Scientist: How can a small protein grip an exposed strand edge, where backbone groups seeking hydrogen bonds lie among both greasy and charged side chains? That is the problem posed by the gamma-butyrobetaine hydroxylase-like N-terminal domain-containing protein from Acidithiobacillales.

The target sequence is: MSDPRTQPLEIRPLMISRVMEVDWADGHTSRLTFEHLRVECPCAECKGHTPDQAQIVTGKEHVSVVEVVPVGHYAVQLHFSDGHNTGIFTWEYLRRLDAE

The starting minibinder, of 94 residues, is: NPAYESYRIFLFPFASDDDGKGILQVFVLFRYDADGNLVSRTVYFYSEDDDSAVVVNPDAIAGLTDDPEELRRVLRERIDAAGGPRNILKRFLQ

Computed backbone of the complex, before any changes:
Amino acid sequence: MSDPRTQPLEIRPLMISRVMEVDWADGHTSRLTFEHLRVECPCAECKGHTPDQAQIVTGKEHVSVVEVVPVGHYAVQLHFSDGHNTGIFTWEYLRRLDAE
Amino acid sequence: NPAYESYRIFLFPFASDDDGKGILQVFVLFRYDADGNLVSRTVYFYSEDDDSAVVVNPDAIAGLTDDPEELRRVLRERIDAAGGPRNILKRFLQ
């Protein structure tokens, strides 16, 4: 059985607030801004293939998540309003980004 | 003002085996306009056995609703009517 802390039940991108909410099976709700998701996108374009290739992403205060595409049972691919769509966000990564 | 102001994505595992592994994961996405009206539905079925997915025509599933308890019941009934999680994928992949 999957860890309930990283088993999502519902995902709600909120376009006005620019926040993606995630309800987890352990009863916690994460609130992740679209900017934070864009800045922390885990794709090779943003993080590189090695640590010295990682890019610092700035200027994304007004980016929105415009589409959420399931990847298997373990992640979503987020499409951003700036055209960036290569990031695959695992449930574990989304939980780790939570700014509790 | 974007065309969609919010949306909700529900995730349901069905027919987990004794070790809690899901055979079928169903994603249902509801998109809403600025006034809160439901404007579209997307249903996505993922099979762990086949490592494959299909987008399902939402009209093929009667009673899709954004109430999660009722939505789970509707999906379970549709899956059972097809003969189970493995069989429902065959119906949509054909």

Colleague: All structures and binding effects here are computed, not measured, and may be mistaken. The binder's first strand pairs with the backbone of target L9 and I11, while its second and third strands cover target P70, G72 and H73. Each mutant is compared with the reference, the best design so far.

Scientist: Binder Y7, on the first strand, rests against target P13 and V68. Is Y7M tolerated without loss of affinity?

Colleague: Yes, and predicted affinity even improves greatly, so this becomes the reference. M7 touches target P13 and forms a backbone hydrogen bond with it, while binder Y4 gains contacts with target M15, V65 and V66. A flexible side chain may let the strand settle more easily.

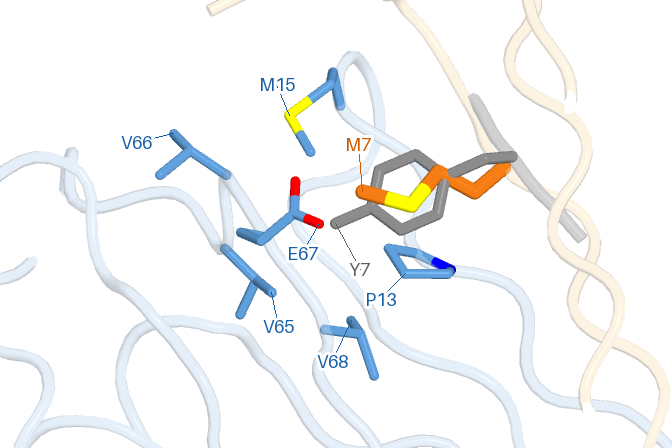
Y7M near target P13 and V68, with the old side chain gray, the new one orange and target residues blue. The close-ups each come from a single predicted structure, whose polar contacts are dashed; some don't hold up in repeat predictions, and the text doesn't count them.

Scientist: M7Y reverses that change beside target P13, Q25T shortens a second-strand residue touching target H73, and K90I alters a helix position with no steady contact. Does this mutant bind less well?

Colleague: Yes, it is predicted to. Y7 loses the backbone bond to target P13, and T25 hardly reaches H73. Either could contribute, but the three changes cannot be separated.

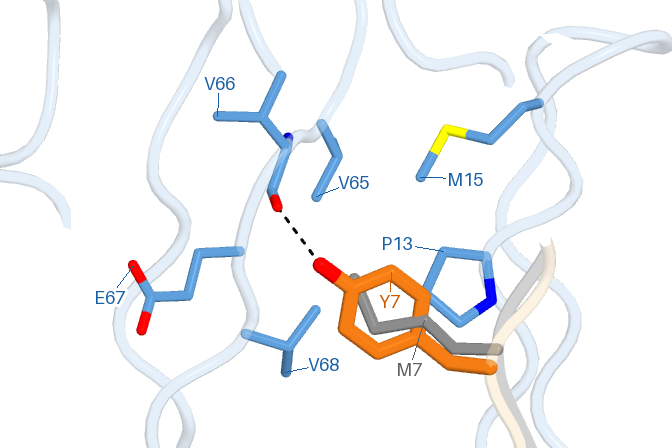
M7Y beside target P13, M15 and V66.

Scientist: F27, on the second strand, lies against target P70 and V76. Describe how F27Q binds compared with the reference.

Colleague: It is modelled to bind more tightly and is carried forward. The binder shifts, and Q27 keeps contact with P70 while hydrogen bonding to the backbone of target G72. An amide can satisfy a backbone group as a phenyl ring cannot, which probably helps.

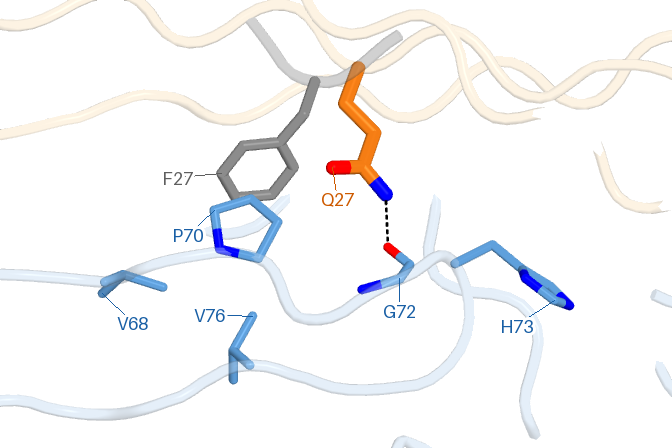
F27Q among target P70, G72 and V76.

Scientist: First-strand L11 touches target P8, I11 and W91 and pairs with the backbone of target L9. Is L11I expected to keep, gain or lose binding?

Colleague: It is likely to lose binding. Isoleucine retains all those contacts, so they do not explain the loss, although contacts around binder Y4 and E5 rearrange.

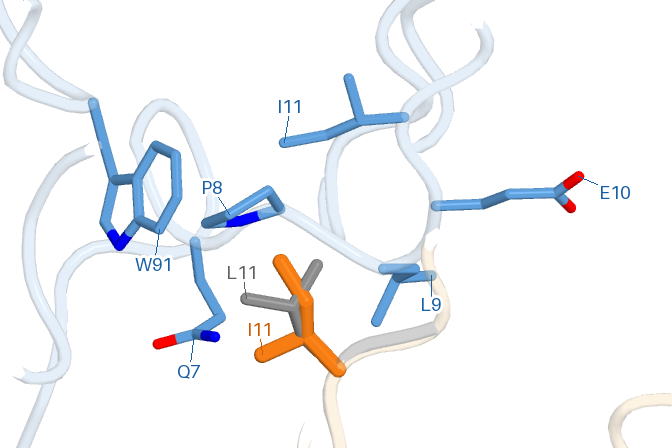
L11I against target P8, I11 and W91.

Scientist: R8, on the first strand, forms a salt bridge with target E10. Rate R8E: helps, hurts, or neutral?

Colleague: It hurts badly in the prediction, and no reliable bound arrangement emerges. Putting one carboxylate beside another probably turns attraction into repulsion.

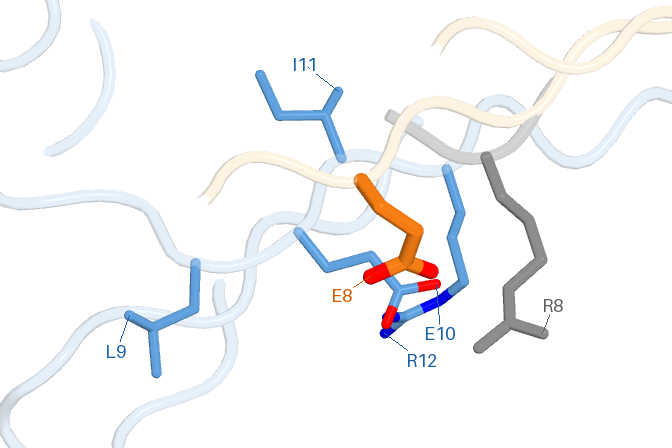
R8E, overlaid on the earlier pose, near target E10 and R12.

Scientist: Loop residue A3 only grazes target L14, M15 and I16. Is A3F tolerated without loss of affinity?

Colleague: No, predicted affinity falls sharply, and the binder cannot be placed with confidence. There may be too little room for a ring, but the contacts do not establish that.

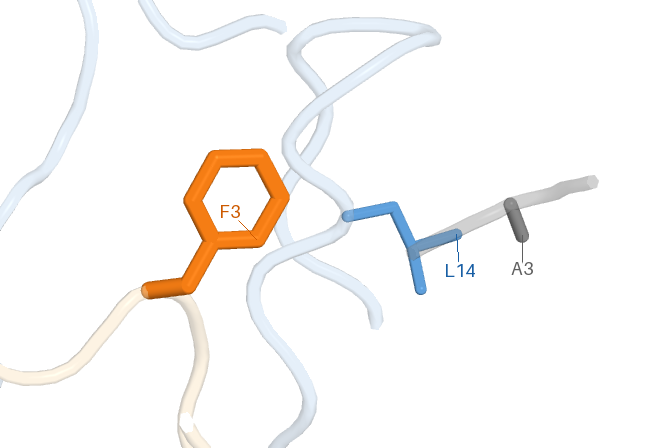
A3F, overlaid on the earlier pose, beside target L14.

Scientist: A34M in a loop and S47D on the third strand alter residues without steady target contacts, while E48L alters a loop residue touching target H73. Does this combination bind less well?

Colleague: No, it is predicted to bind better, and all three changes enter the reference. L48 still lies against H73, and binder D51 gains a hydrogen bond to that histidine. Leucine may suit the ring's face while aspartate serves its polar edge, though no single change can take the credit.

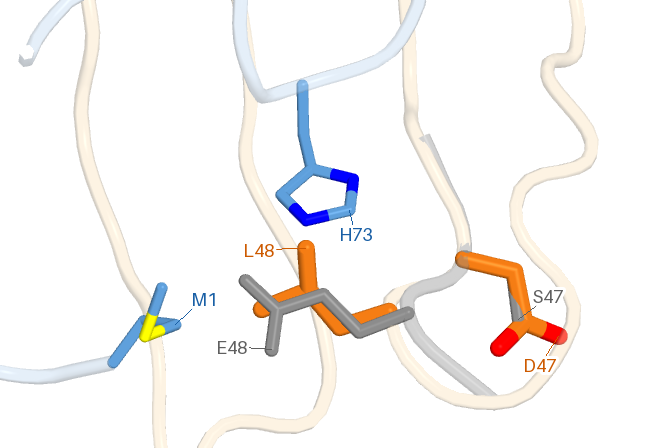
E48L and S47D with target M1 and H73.

Scientist: Q27 touches target P70 and bonds to the backbone of G72. How does the reversal Q27F bind compared with the new reference?

Colleague: More weakly, by prediction. F27 still meets P70 but cannot make the hydrogen bond, supporting the idea that this polar contact matters.

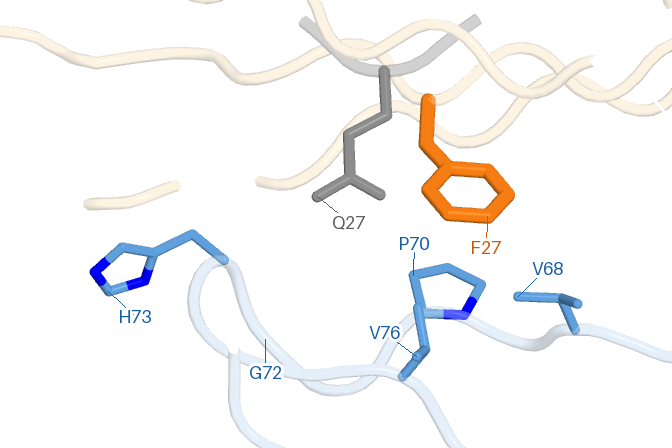
Q27F beside target P70 and G72.

Scientist: Take A3I, Y46S and L48M together. A3 now has no steady contact, third-strand Y46 covers target G72 and H73, and L48 also meets H73. Should binding hold, rise or fall?

Colleague: It is expected to fall steeply, with no dependable placement of the binder. Stripping cover from the target's histidine loop is a plausible cause, but the change at position 3 could also contribute.

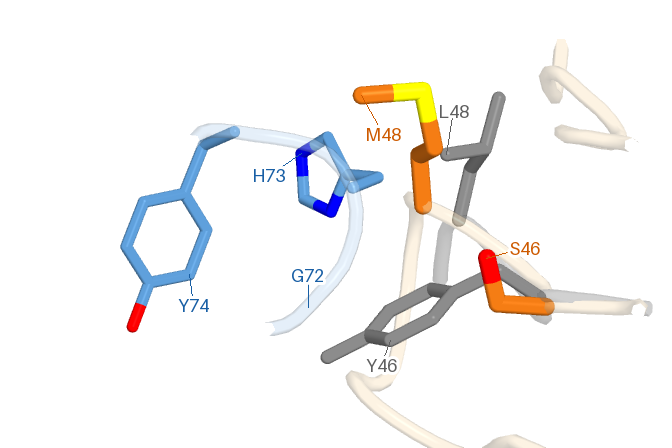
L48M and Y46S, overlaid on the earlier pose, near target G72, H73 and Y74.

Scientist: L29, on the second strand, leans on target P70. Does L29R help, hurt or make no difference?

Colleague: It hurts predicted binding severely, leaving no convincing complex. A long, charged side chain probably fits poorly against the nonpolar proline ring.

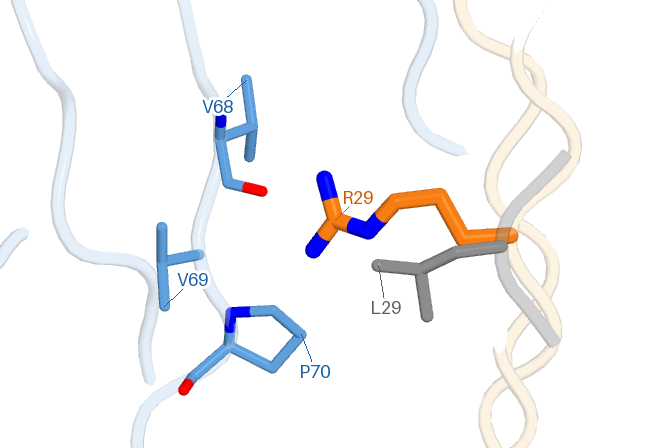
L29R, overlaid on the earlier pose, near target V68, V69 and P70.

Scientist: Q27H replaces the amide that meets target P70 and bonds to G72. Is it tolerated without loss of affinity?

Colleague: No, computed affinity drops. H27 only brushes target P70, G72 and H73. Polarity alone seems insufficient, and glutamine's reach and flexibility may be what position the bond.

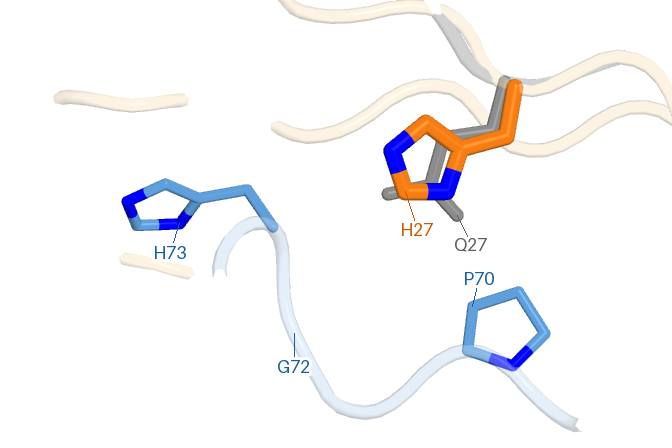
Q27H near target P70, G72 and H73.

Scientist: Q25 sits against target H73. Does Q25L bind less well than the reference?

Colleague: Yes, far less well in the model. L25 meets target P70 instead, and the binder shifts. Binder Q27 loses its bond to G72, L29 its contact with P70, and R31 its salt bridge with target E67. Leucine may favor a greasier spot and pull the sheet out of position.

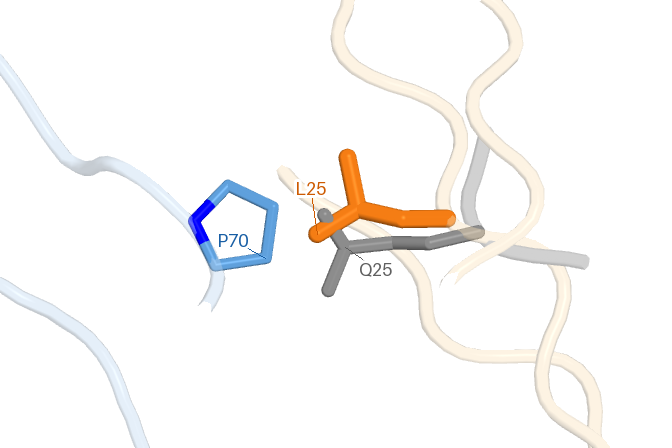
Q25L beside target P70, with the old binder overlaid on the new pose.

Scientist: Consider E5R, L11Y and R31D. Loop residue E5 skims target P13 and L14, L11 nestles among target P8, I11 and W91, and second-strand R31 pairs with target E67. Describe this mutant's binding.

Colleague: It is predicted to be much weaker. In a shifted pose, R5 bonds to the backbone of target V68, Y11 leaves W91 for target Q7, P8 and L9, and D31 has no steady partner. Binder I9 also loses its backbone bond to target I11. Tyrosine's bulk and the charge reversals are all possible causes.

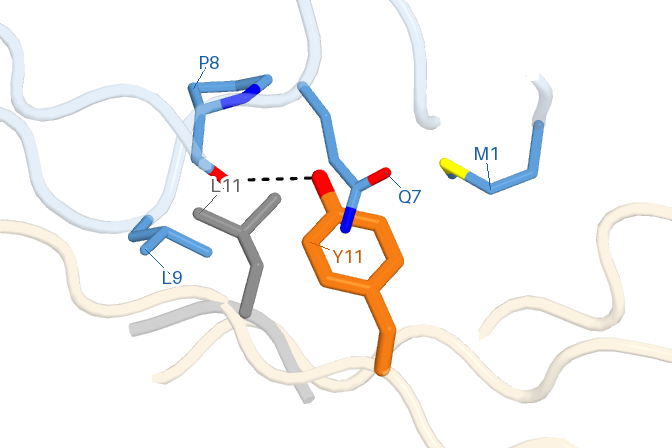
L11Y near target Q7, P8 and L9, with the old binder overlaid on the new pose.

Scientist: Loop residue P2 scarcely meets target I16, first-strand I9 pairs with target I11 and touches V68, and Y46 covers G72 and H73. Is a mutant with P2V, I9L and Y46F expected to keep, gain or lose binding?

Colleague: It is likely to lose a great deal, and no trustworthy pose appears. The changes look mild, but they remove proline's rigidity, isoleucine's branching near the backbone and tyrosine's hydroxyl. The contacts do not show which matters.

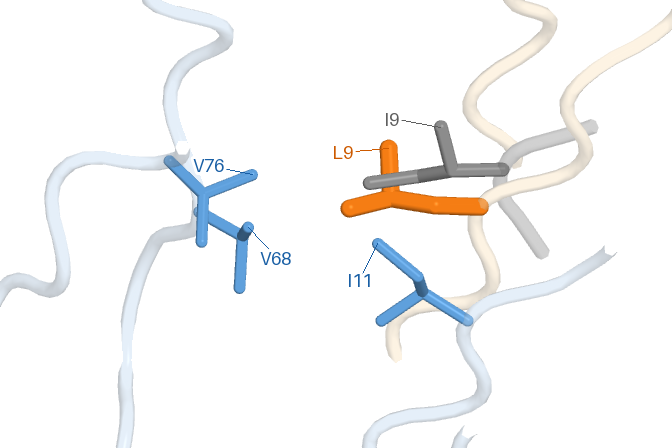
I9L with target I11, V68 and V76.

Scientist: L11 still touches target P8, I11 and W91. Rate L11I in the present reference: helps, hurts, or neutral?

Colleague: Predicted neutral, so leucine stays. Isoleucine keeps the backbone bond and the contacts with P8 and W91, but loses target I11. Given its earlier cost, its effect appears to depend on the surrounding design.

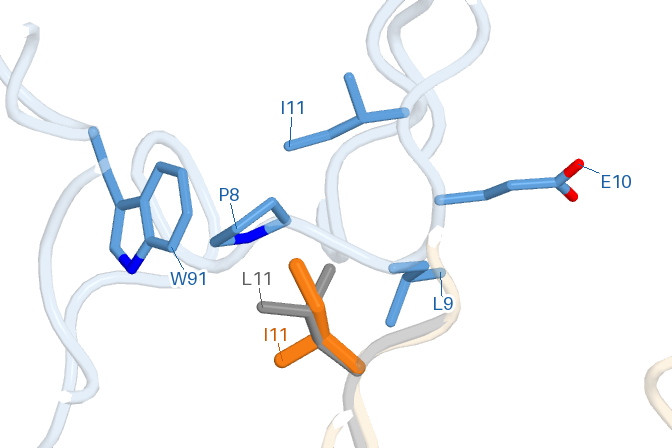
L11I beside target P8, L9, I11 and W91.

Scientist: M7 now rests on target P13 and V68. Is M7Q tolerated?

Colleague: Yes, with predicted affinity about unchanged, and the reference stands. The glutamine keeps both contacts, touches target E67 and bonds to the backbone of V68, while binder I9 loses its packing against target I11. Similar length and flexibility may let it stand in for methionine.

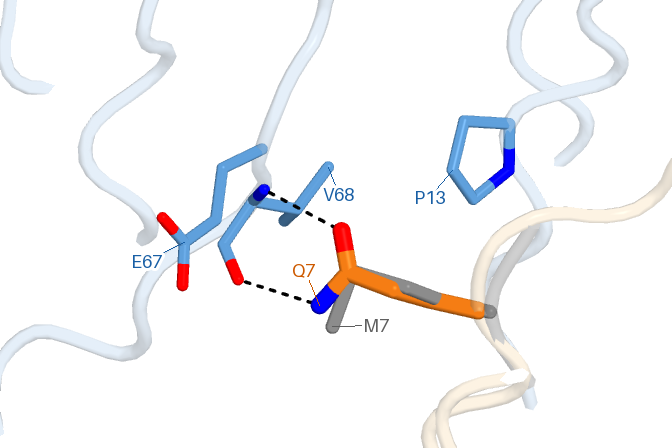
M7Q against target P13, E67 and V68.

Scientist: I9 pairs with target I11 and touches both it and V68. Does I9L alone bind less well?

Colleague: No, about as well by prediction, though it is not adopted. Leucine keeps its hold on target I11 and trades V68 for P70, which binder L29 releases. The earlier collapse therefore probably involves P2V, Y46F or the combination.

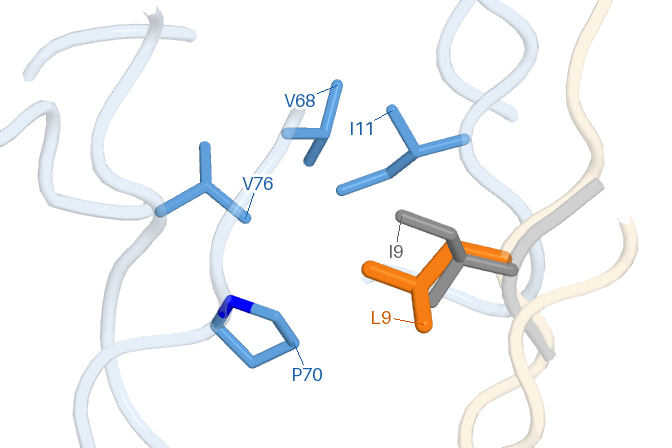
I9L among target I11, V68 and P70.

Scientist: M7Y, I9F and Y46N alter the residues lying on target P13 and V68, on I11 and V68, and on G72 and H73, respectively. How does this mutant compare?

Colleague: It is modelled to bind much as the reference does, and does not replace it. Y7 adds target E67, and F9 keeps the backbone bond while reaching P70 and V76. N46 retains only H73, and binder R31 loses its salt bridge. Gains may offset losses, and tyrosine at position 7 is evidently acceptable in some settings.

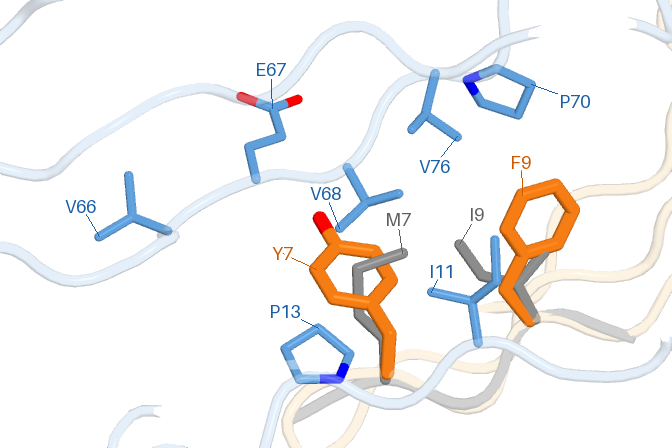
I9F and M7Y near target I11, P13, E67, P70 and V76.

Scientist: Combine I9F, at the contact with target I11 and V68, with Q25S and L48N, both at contacts with target H73. Should binding hold, rise or fall?

Colleague: It is expected to fall sharply. F9 packs broadly and N48 still touches H73, but S25 hardly reaches it. Binder D51 loses its bond to H73, and L29 leaves P70. A looser grip on the histidine is a plausible cause, though no change is isolated.

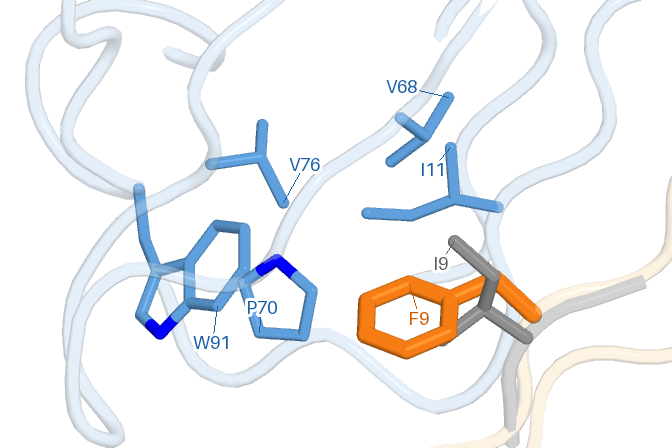
I9F among target I11, V68, P70 and V76.

Scientist: Which design comes out best overall?

Colleague: The one carrying Y7M, F27Q, A34M, S47D and E48L. It is predicted to bind far better than the start, with a confidently modelled interface.

Its sequence is: NPAYESMRIFLFPFASDDDGKGILQVQVLFRYDMDGNLVSRTVYFYDLDDDSAVVVNPDAIAGLTDDPEELRRVLRERIDAAGGPRNILKRFLQ

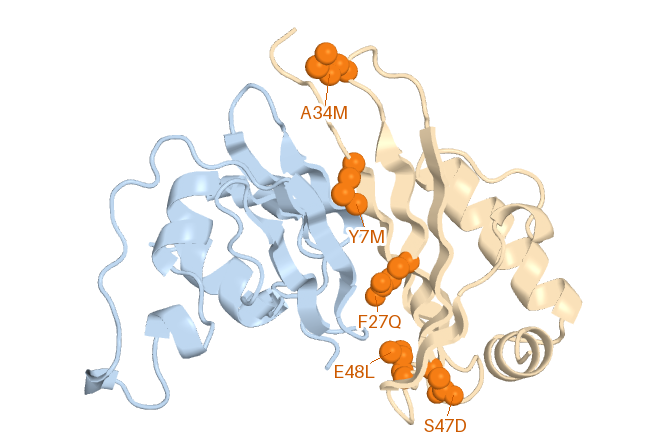
The whole final complex, with the target pale blue, the binder pale orange and side chains that differ from the start as orange spheres.

Scientist: What does this target want from a binder?

Colleague: The predictions favor a first strand that pairs with target L9 and I11, with a hydrophobic residue at binder position 9 and preferably leucine at 11, against target W91. They favor a flexible methionine or glutamine at 7, beside target P13, and arginine at 8, facing target E10.

On the second strand, they favor glutamine at 27 to reach the backbone of target G72, and leucine at 29 against target P70, which binder Y44 also touches. Binder R31 pairs with target E67, though one mutant loses that bridge without a net cost. Target H73 is best surrounded by a mix of packing and polar groups, supplied by binder Q25, Y46, L48 and D51.

They argue against an acid at binder position 8, arginine at 29, phenylalanine at 3, phenylalanine or histidine at 27, and leucine at 25. Shorter side chains at 25 also look unfavorable, although that evidence comes only from combined changes.